Engineer: How does an antibody grip a surface where charged and polar side chains lie among greasy ones, so that covering one kind risks stripping water from the other? That is the problem on this bacterial DUF4258 domain-containing protein.

The target sequence is MRELVRTGRYVMTIHALDAMEDDELTVFDVERCFLTGRIVERQRDRARREWKYLVEGWLTDGSRAAVIAKVTRTGRLVVLTVYLGETGG

The starting antibody Fv is VH: QVQLVESGGGLVQPGGSLRLSCAASGFTFDDYDMSWVRQAPGKGLEWVSAIDAYFDSTYYADSVKGRFTISRDNSKNTLYLQMNSLRAEDTAVYYCARVQRRRMTQIEIDVWGQGTLVTVSS VL: QSALTQPASVSGSPGQSITISCTGTSSNIGGYGYVSWYQQHPGKAPKLMIYGNSNRPSGVSNRFSGSKSGNTASLTISGLQAGDEADYYCSSYISSTNKLVFGTGTKVEIK

Here is the predicted structure of the unmutated complex.
Amino acid sequence: MRELVRTGRYVMTIHALDAMEDDELTVFDVERCFLTGRIVERQRDRARREWKYLVEGWLTDGSRAAVIAKVTRTGRLVVLTVYLGETGG
Amino acid sequence: QVQLVESGGGLVQPGGSLRLSCAASGFTFDDYDMSWVRQAPGKGLEWVSAIDAYFDSTYYADSVKGRFTISRDNSKNTLYLQMNSLRAEDTAVYYCARVQRRRMTQIEIDVWGQGTLVTVSS
Amino acid sequence: QSALTQPASVSGSPGQSITISCTGTSSNIGGYGYVSWYQQHPGKAPKLMIYGNSNRPSGVSNRFSGSKSGNTASLTISGLQAGDEADYYCSSYISSTNKLVFGTGTKVEIK
Repeated sequence: MRELVRTGRYVMTIHALDAMEDDELTVFDVERCFLTGRIVERQRDRARREWKYLVEGWLTDGSRAAVIAKVTRTGRLVVLTVYLGETGG
Repeated sequence: QVQLVESGGGLVQPGGSLRLSCAASGFTFDDYDMSWVRQAPGKGLEWVSAIDAYFDSTYYADSVKGRFTISRDNSKNTLYLQMNSLRAEDTAVYYCARVQRRRMTQIEIDVWGQGTLVTVSS
Repeated sequence: QSALTQPASVSGSPGQSITISCTGTSSNIGGYGYVSWYQQHPGKAPKLMIYGNSNRPSGVSNRFSGSKSGNTASLTISGLQAGDEADYYCSSYISSTNKLVFGTGTKVEIK
């Protein structure tokens, strides 16, 4: 997952882009959340042969955030949405 | 154009079962947490159950835990509530609710259905 | 789970301002912070009026304003109109238990 982020091999859904716009987040904020964060939850979608991830991490300003993403059966990382969290360190 | 339409309410005896359905339209159902909220006649709103988007984790009020099961079918844009072992105190209008999550700790209900009445009476 | 406490009723004259209180605890309003408010006319579904303590959804009049201090949230309706006669509910989310809690409800009457 982090390798896909580091190489820029991911896409955002329209819902994710709207959530980012609503919270004034950039793609760099999402990338930092992945690279600094940890997987809090992981689930297999057996019917689609996909993995879903909840990643909690930090934005560039030090705030907490969560990213929900999936990895498709072809290995593509798709960002489904982003939520802000509490201010943290 | 965003719309939630409940169905499946009715009269049932104590100990009986009902399944409520909520048909969703006008939005991407898969991306939203969903909830059921009920209101007994002449009483206030009571949260009943929720199911999250993406991971389908389920949550229940203590008053219904073990008796009610929330579920969703994203291919049909439909939310369900299976209600078993019904009691008189379950008599209420049941609302389908779309949950808007703006932060990990901030949620609200931004779309409500019109409700379906469940009456549990002998 | 305990409901958030609201007054049973609040009344005002046309054109006046009224305030509805919603009192919780440090584990909901005070601790986890975000309050929403819903308006419900008789026989109708509730409608979201305020979210995130003080934000109005699109289409909600700026006569409705929300605030929070400590364990108490407030909804203020200014320029009171006949169409504001309804029941009002506050709500708060408790992320540690994944529960949503509603207030006891307040009937607003125009005299």

Analyst: All the structures and binding effects here come from computation, not measurement. H: and L: mark the antibody's heavy and light chains, numbered sequentially along each, and unprefixed residues belong to the target. Each step alters the template, meaning the best design so far. The starting template has no reliably predicted binding position.

Engineer: I'm curious whether H:Phe55Tyr + H:Arg101Lys holds the target more firmly than the template does.

Analyst: No, less firmly, by prediction. The pair adds a hydroxyl in CDR-H2 and exchanges one positive side chain for another in CDR-H3. Neither design docks convincingly, so contacts cannot explain the loss, and neither substitution can be blamed alone. The template stays.

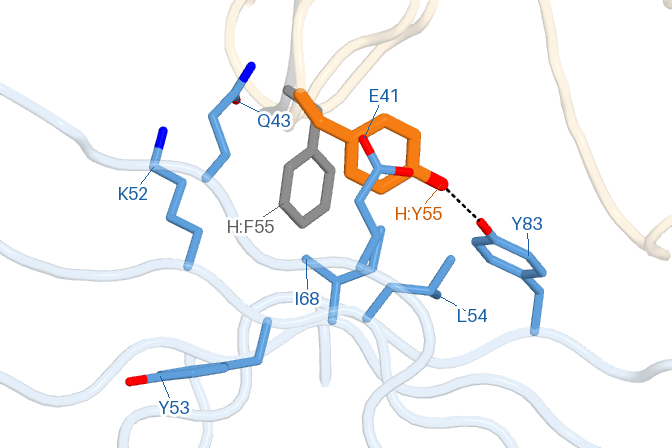
H:Phe55Tyr is shown with the target's Gln43, Tyr53, Leu54 and Ile68, with the old side chain gray, the new one orange and target residues blue. The close-ups each come from a single predicted structure, whose polar contacts are dashed; the text counts only contacts that most of the models share.

Engineer: Classify the effect of H:Ser57Lys on affinity: enhancing, neutral or detrimental?

Analyst: Enhancing, in the model. With serine at this CDR-H2 position there is no dependable pose. With lysine there is one, including a salt bridge to Glu41 on a target strand. The long, positive side chain plausibly supplies an anchor that serine cannot. This becomes the template.

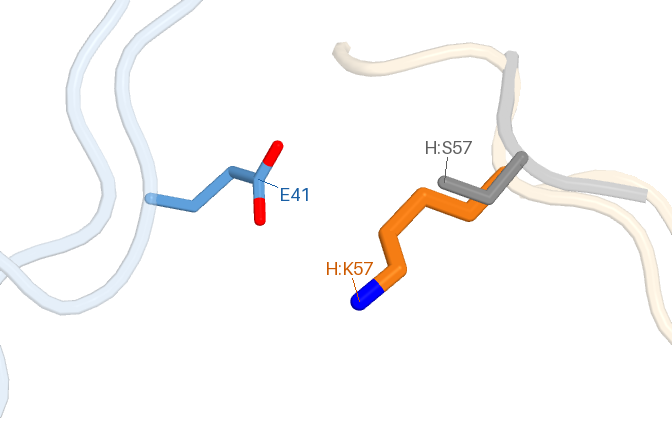
H:Ser57Lys is shown with the target's Glu41.

Engineer: How do you rate H:Tyr54Ile as a change to binding?

Analyst: Very harmful, the prediction says. In CDR-H2, H:Tyr54 makes a backbone hydrogen bond to the target's Lys52 and rests against Ile68, Leu80 and Thr81. Isoleucine is hydrophobic too, but the complex no longer settles into a clear arrangement. A short, branched chain probably cannot span those strand residues as the ring does, so tyrosine stays.

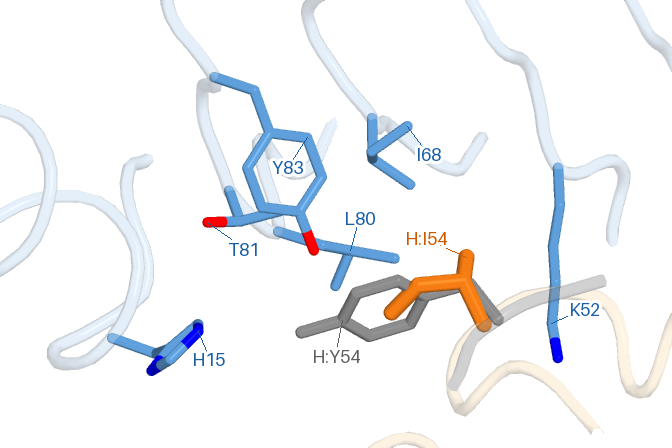
H:Tyr54Ile is shown with the target's Lys52, Ile68, Leu80 and Thr81.

Engineer: Does H:Arg103Met give a firmer hold than the template?

Analyst: No, the predicted hold is far weaker. H:Arg103, in CDR-H3, lies against the target's Leu84. Methionine might seem a natural partner for leucine, yet the docking becomes uncertain. That suggests arginine offers more than its hydrocarbon stem, although this contact does not reveal what. The template keeps arginine.

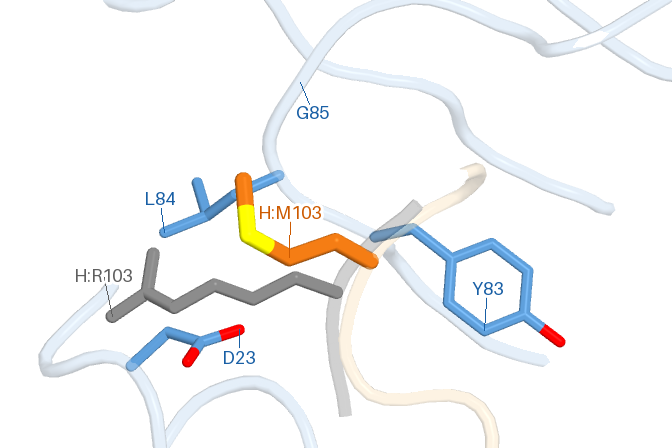
H:Arg103Met is shown with the target's Asp23, Tyr83, Leu84 and Gly85.

Engineer: And how would you classify H:Arg103Trp?

Analyst: As strongly detrimental to computed affinity. Tryptophan offers a broad ring in place of the arginine against Leu84, and again no trustworthy pose emerges. Both replacements remove a positive charge, which may matter on a target with many acidic residues, but that is an inference. Arginine remains.

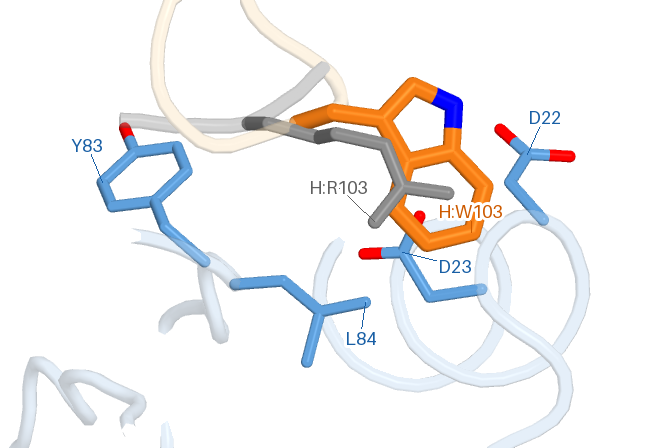
H:Arg103Trp is laid onto the earlier design's pose, with the target's Asp22, Asp23, Tyr83 and Leu84.

Engineer: What is your rating for H:Met104Pro?

Analyst: Most likely very harmful, going by the model. This CDR-H3 methionine touches the target's Glu56, Ala66, Leu84 and Gly85, and its backbone hydrogen-bonds to that of Leu84. With proline, the binding position is unresolved. Proline has no amide hydrogen, restricts the backbone and lacks methionine's reach, any of which could disrupt this pairing. It is dropped.

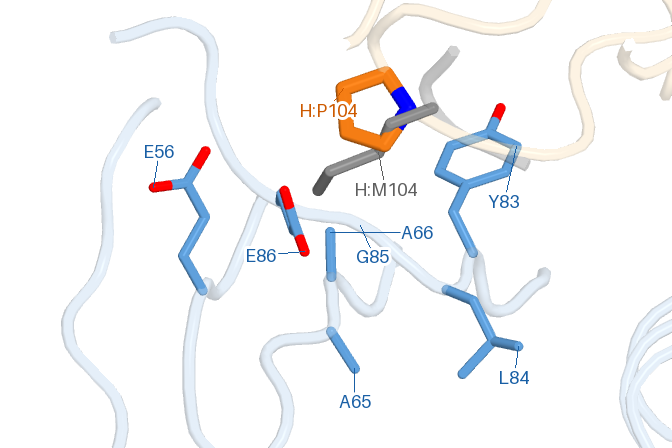
H:Met104Pro is shown with the target's Glu56, Ala66, Leu84 and Gly85.

Engineer: Is the target bound more firmly with H:Tyr54Ser + L:Ser96Tyr?

Analyst: No, much less firmly, as modelled. Serine removes the ring that covers Ile68, Leu80 and Thr81, while L:Ser96, in CDR-L3, has no lasting target contact to lose. The variant has no credible pose. Losing the ring is the likelier cause, given the isoleucine result, but this step cannot separate the two. Neither is kept.

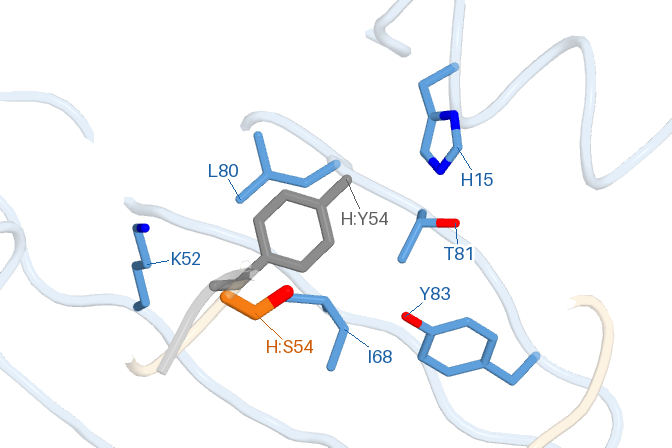
H:Tyr54Ser is shown with the target's Lys52, Ile68, Leu80 and Thr81.

Engineer: Which class does H:Tyr54Met fall into?

Analyst: Detrimental, with a large predicted loss. Methionine is longer and more flexible than isoleucine, but it also leaves the docking uncertain. Hydrophobicity alone seems insufficient for the patch around Ile68 and Leu80, and tyrosine's flat shape, its hydroxyl or both may be needed. The template is unchanged.

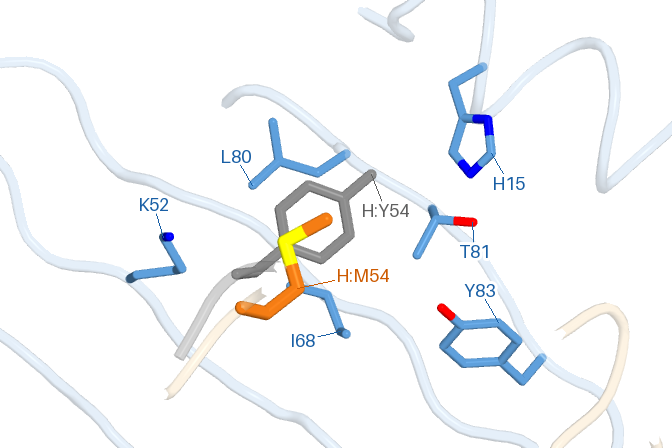
H:Tyr54Met is shown with the target's Lys52, Ile68, Leu80 and Thr81.

Engineer: Rate H:Met104Ile + L:Ser95Ile.

Analyst: Harmful, on the predictions. In the template, H:Met104 sits against Ala66 and pairs with the backbone of Leu84, whereas L:Ser95, in CDR-L3, makes no consistent contact. With both isoleucines, no pose is dependable. Branching close to the backbone may fit poorly at H:104, though the light-chain substitution could contribute. Both are set aside.

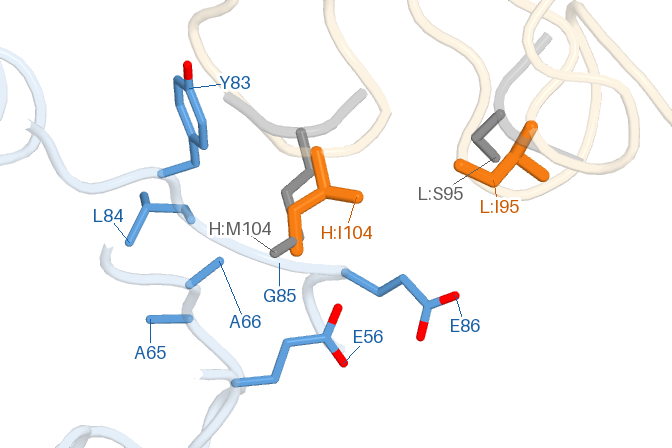
H:Met104Ile + L:Ser95Ile is shown with the target's Glu56, Ala66, Leu84 and Gly85.

Engineer: I'm curious whether H:Thr105Asp tightens the hold.

Analyst: Yes, the predicted hold is firmer. Threonine at this CDR-H3 position rests on Glu86 in a target loop, while aspartate only grazes it. Bringing two acids near each other is no obvious gain, so that contact does not explain the result. Next door, however, H:Met104 trades its contact with Glu56 for one with Leu54, a better match for a greasy side chain. The benefit may therefore be indirect. This is the new template.

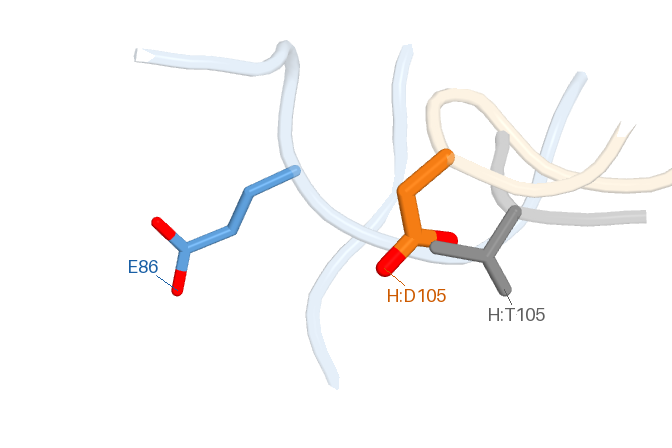
H:Thr105Asp is shown with the target's Glu86.

Engineer: Is H:Met104Arg enhancing, neutral or detrimental?

Analyst: Detrimental, by calculation. Arginine keeps the backbone bond to Leu84 and forms a salt bridge with Glu56. Elsewhere, H:Arg102 gains a salt bridge to Asp22, and H:Asp56 takes over from H:Phe55 in hydrogen-bonding to Gln43. But methionine's contacts with Leu54, Ala66, Glu86 and Thr87 disappear, and the new charge lies close to the target's Arg64. Lost packing and repulsion apparently outweigh the salt bridges, so methionine stays.

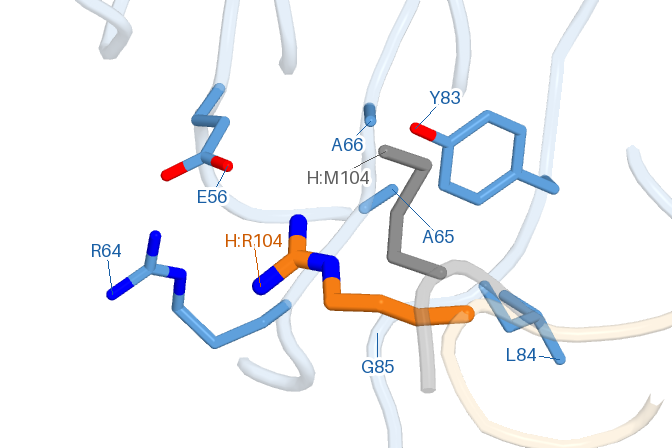
H:Met104Arg is shown with the target's Glu56, Arg64, Ala66 and Leu84.

Engineer: How does H:Asp31Tyr + L:Tyr34Phe rate?

Analyst: Highly beneficial, according to the model. In CDR-H1, both the old aspartate and the new tyrosine lie against His15 on a target helix, and H:Tyr54 now hydrogen-bonds to that histidine. L:34, in CDR-L1, has no persistent target contact with either side chain. A ring against histidine is a plausible source of the gain, but the pair arrives together and neither can take sole credit. Both enter the template.

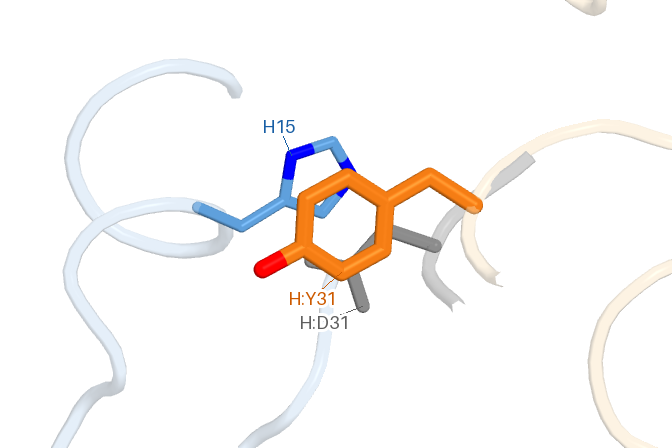
H:Asp31Tyr is shown with the target's His15.

Engineer: Does H:Tyr54Asp bind the target more firmly than this template?

Analyst: No, far less firmly, in the prediction. Aspartate retains the backbone bond to Lys52 and contact with Ile68, but gives up Leu80, Thr81 and the hydrogen bond to His15. A new contact between H:Phe55 and Arg42 does not make up for it. A short acid seems a poor cover for this largely hydrophobic patch, and tyrosine is retained.

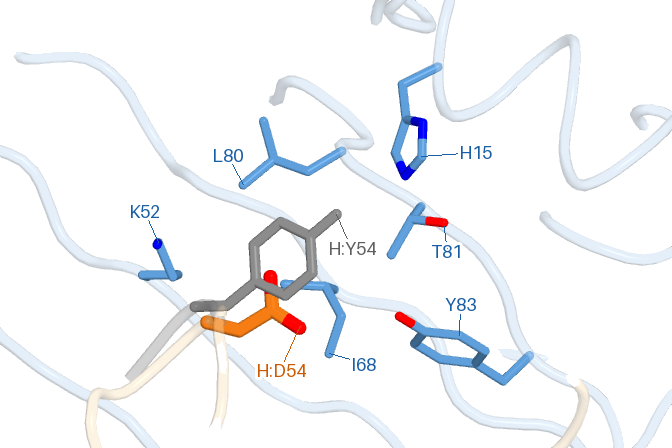
H:Tyr54Asp is shown with the target's His15, Lys52, Ile68, Leu80 and Thr81.

Engineer: Classify the reversal H:Asp105Thr.

Analyst: Strongly detrimental to predicted affinity. Aspartate only brushes Gly85 and Glu86, and threonine only brushes Glu86, so direct contacts say little. H:Met104, though, loses the Leu54 contact it gained when aspartate came in. This supports the idea that aspartate helps position its neighbour, without proving it. Aspartate stays.

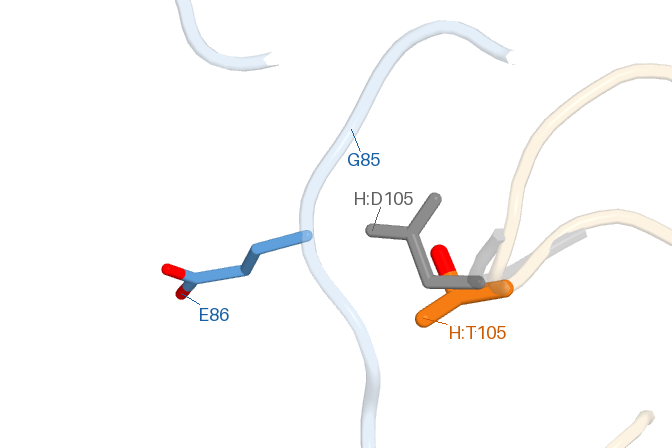
H:Asp105Thr is shown with the target's Gly85 and Glu86.

Engineer: How would you rate H:Phe55Met?

Analyst: Harmful, as computed. Phenylalanine lies across the target's Glu41, Gln43, Lys52, Tyr53, Leu54 and Ile68, with a backbone hydrogen bond to Gln43. Methionine keeps much of this and adds Arg42, but loses Leu54, Ile68 and the hydrogen bond. The broad ring probably reaches the hydrophobic part of these strands better. The template keeps it.

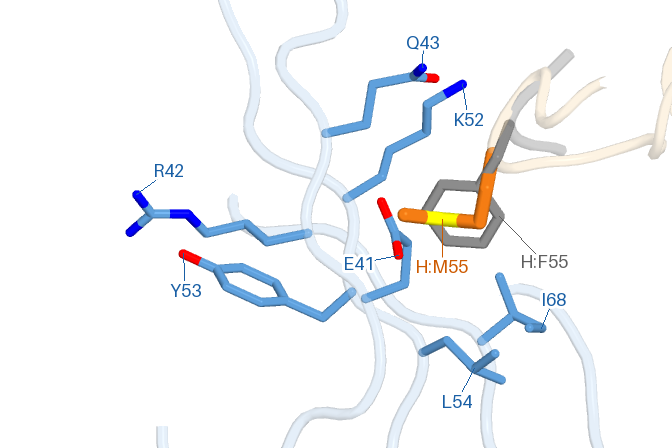
H:Phe55Met is shown with the target's Glu41, Arg42, Gln43, Leu54 and Ile68.

Engineer: Is the hold firmer with H:Tyr31Arg?

Analyst: No, it is predicted to be weaker. Arginine still touches His15, but H:Tyr54 loses its hydrogen bond there. H:Met104 also shifts from Leu54 and Glu86 toward Glu56 and Arg64, while H:Arg103 gains a hydrogen bond to the backbone of Gly85. Merely touching His15 seems not to be enough, since the bond from H:Tyr54 appears with tyrosine at H:31 and with neither aspartate nor arginine. Tyrosine stays.

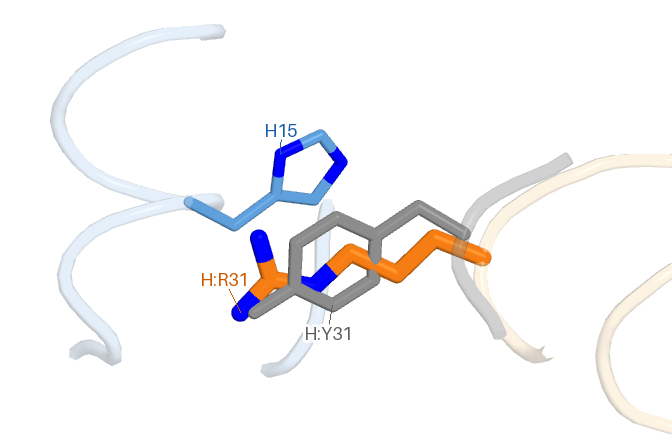
H:Tyr31Arg is shown with the target's His15.

Engineer: Which design comes out best overall?

Analyst: The one carrying H:Asp31Tyr + H:Ser57Lys + H:Thr105Asp + L:Tyr34Phe. It is predicted to bind far better than the start, and its modelled interface is well defined.

Its sequence is VH: QVQLVESGGGLVQPGGSLRLSCAASGFTFDYYDMSWVRQAPGKGLEWVSAIDAYFDKTYYADSVKGRFTISRDNSKNTLYLQMNSLRAEDTAVYYCARVQRRRMDQIEIDVWGQGTLVTVSS VL: QSALTQPASVSGSPGQSITISCTGTSSNIGGYGFVSWYQQHPGKAPKLMIYGNSNRPSGVSNRFSGSKSGNTASLTISGLQAGDEADYYCSSYISSTNKLVFGTGTKVEIK

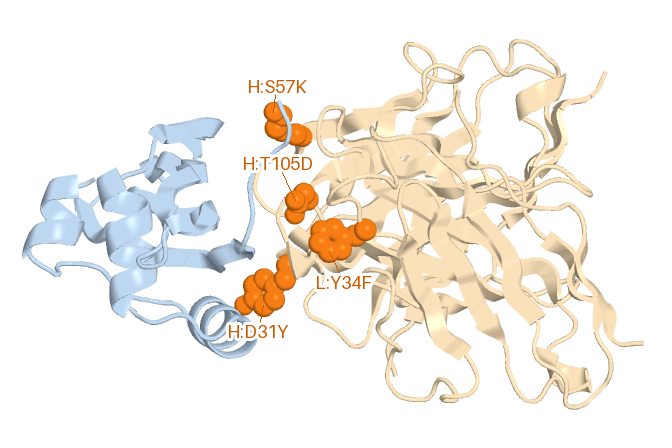
The whole final complex is shown with the target pale blue, the binder pale orange and the side chains that differ from the start as orange spheres.

Engineer: So what does this target want from a binder?

Analyst: The predictions favor an interface carried by the heavy chain, with aromatic rings against the target's strands. That means tyrosine at H:54, covering Ile68, Leu80 and Thr81 and hydrogen-bonding to His15, and phenylalanine at H:55, reaching Leu54 and Ile68. Beside them, they favor lysine at H:57 for Glu41 and tyrosine at H:31 against His15. L:Phe34 comes with that tyrosine, and its own contribution is unknown.

In CDR-H3, they favor arginine at H:103 against Leu84, flexible, nonpolar methionine at H:104 reaching Leu54 and Ala66, and aspartate at H:105, probably in a supporting role. H:Arg101 rests on Tyr83 but is never varied alone.

They argue against giving up the ring at H:31, H:54 or H:55, making H:103 hydrophobic, restoring threonine at H:105, or placing proline or arginine at H:104, where even a new salt bridge does not appear to repay the lost packing and the positive charge near the target's Arg64.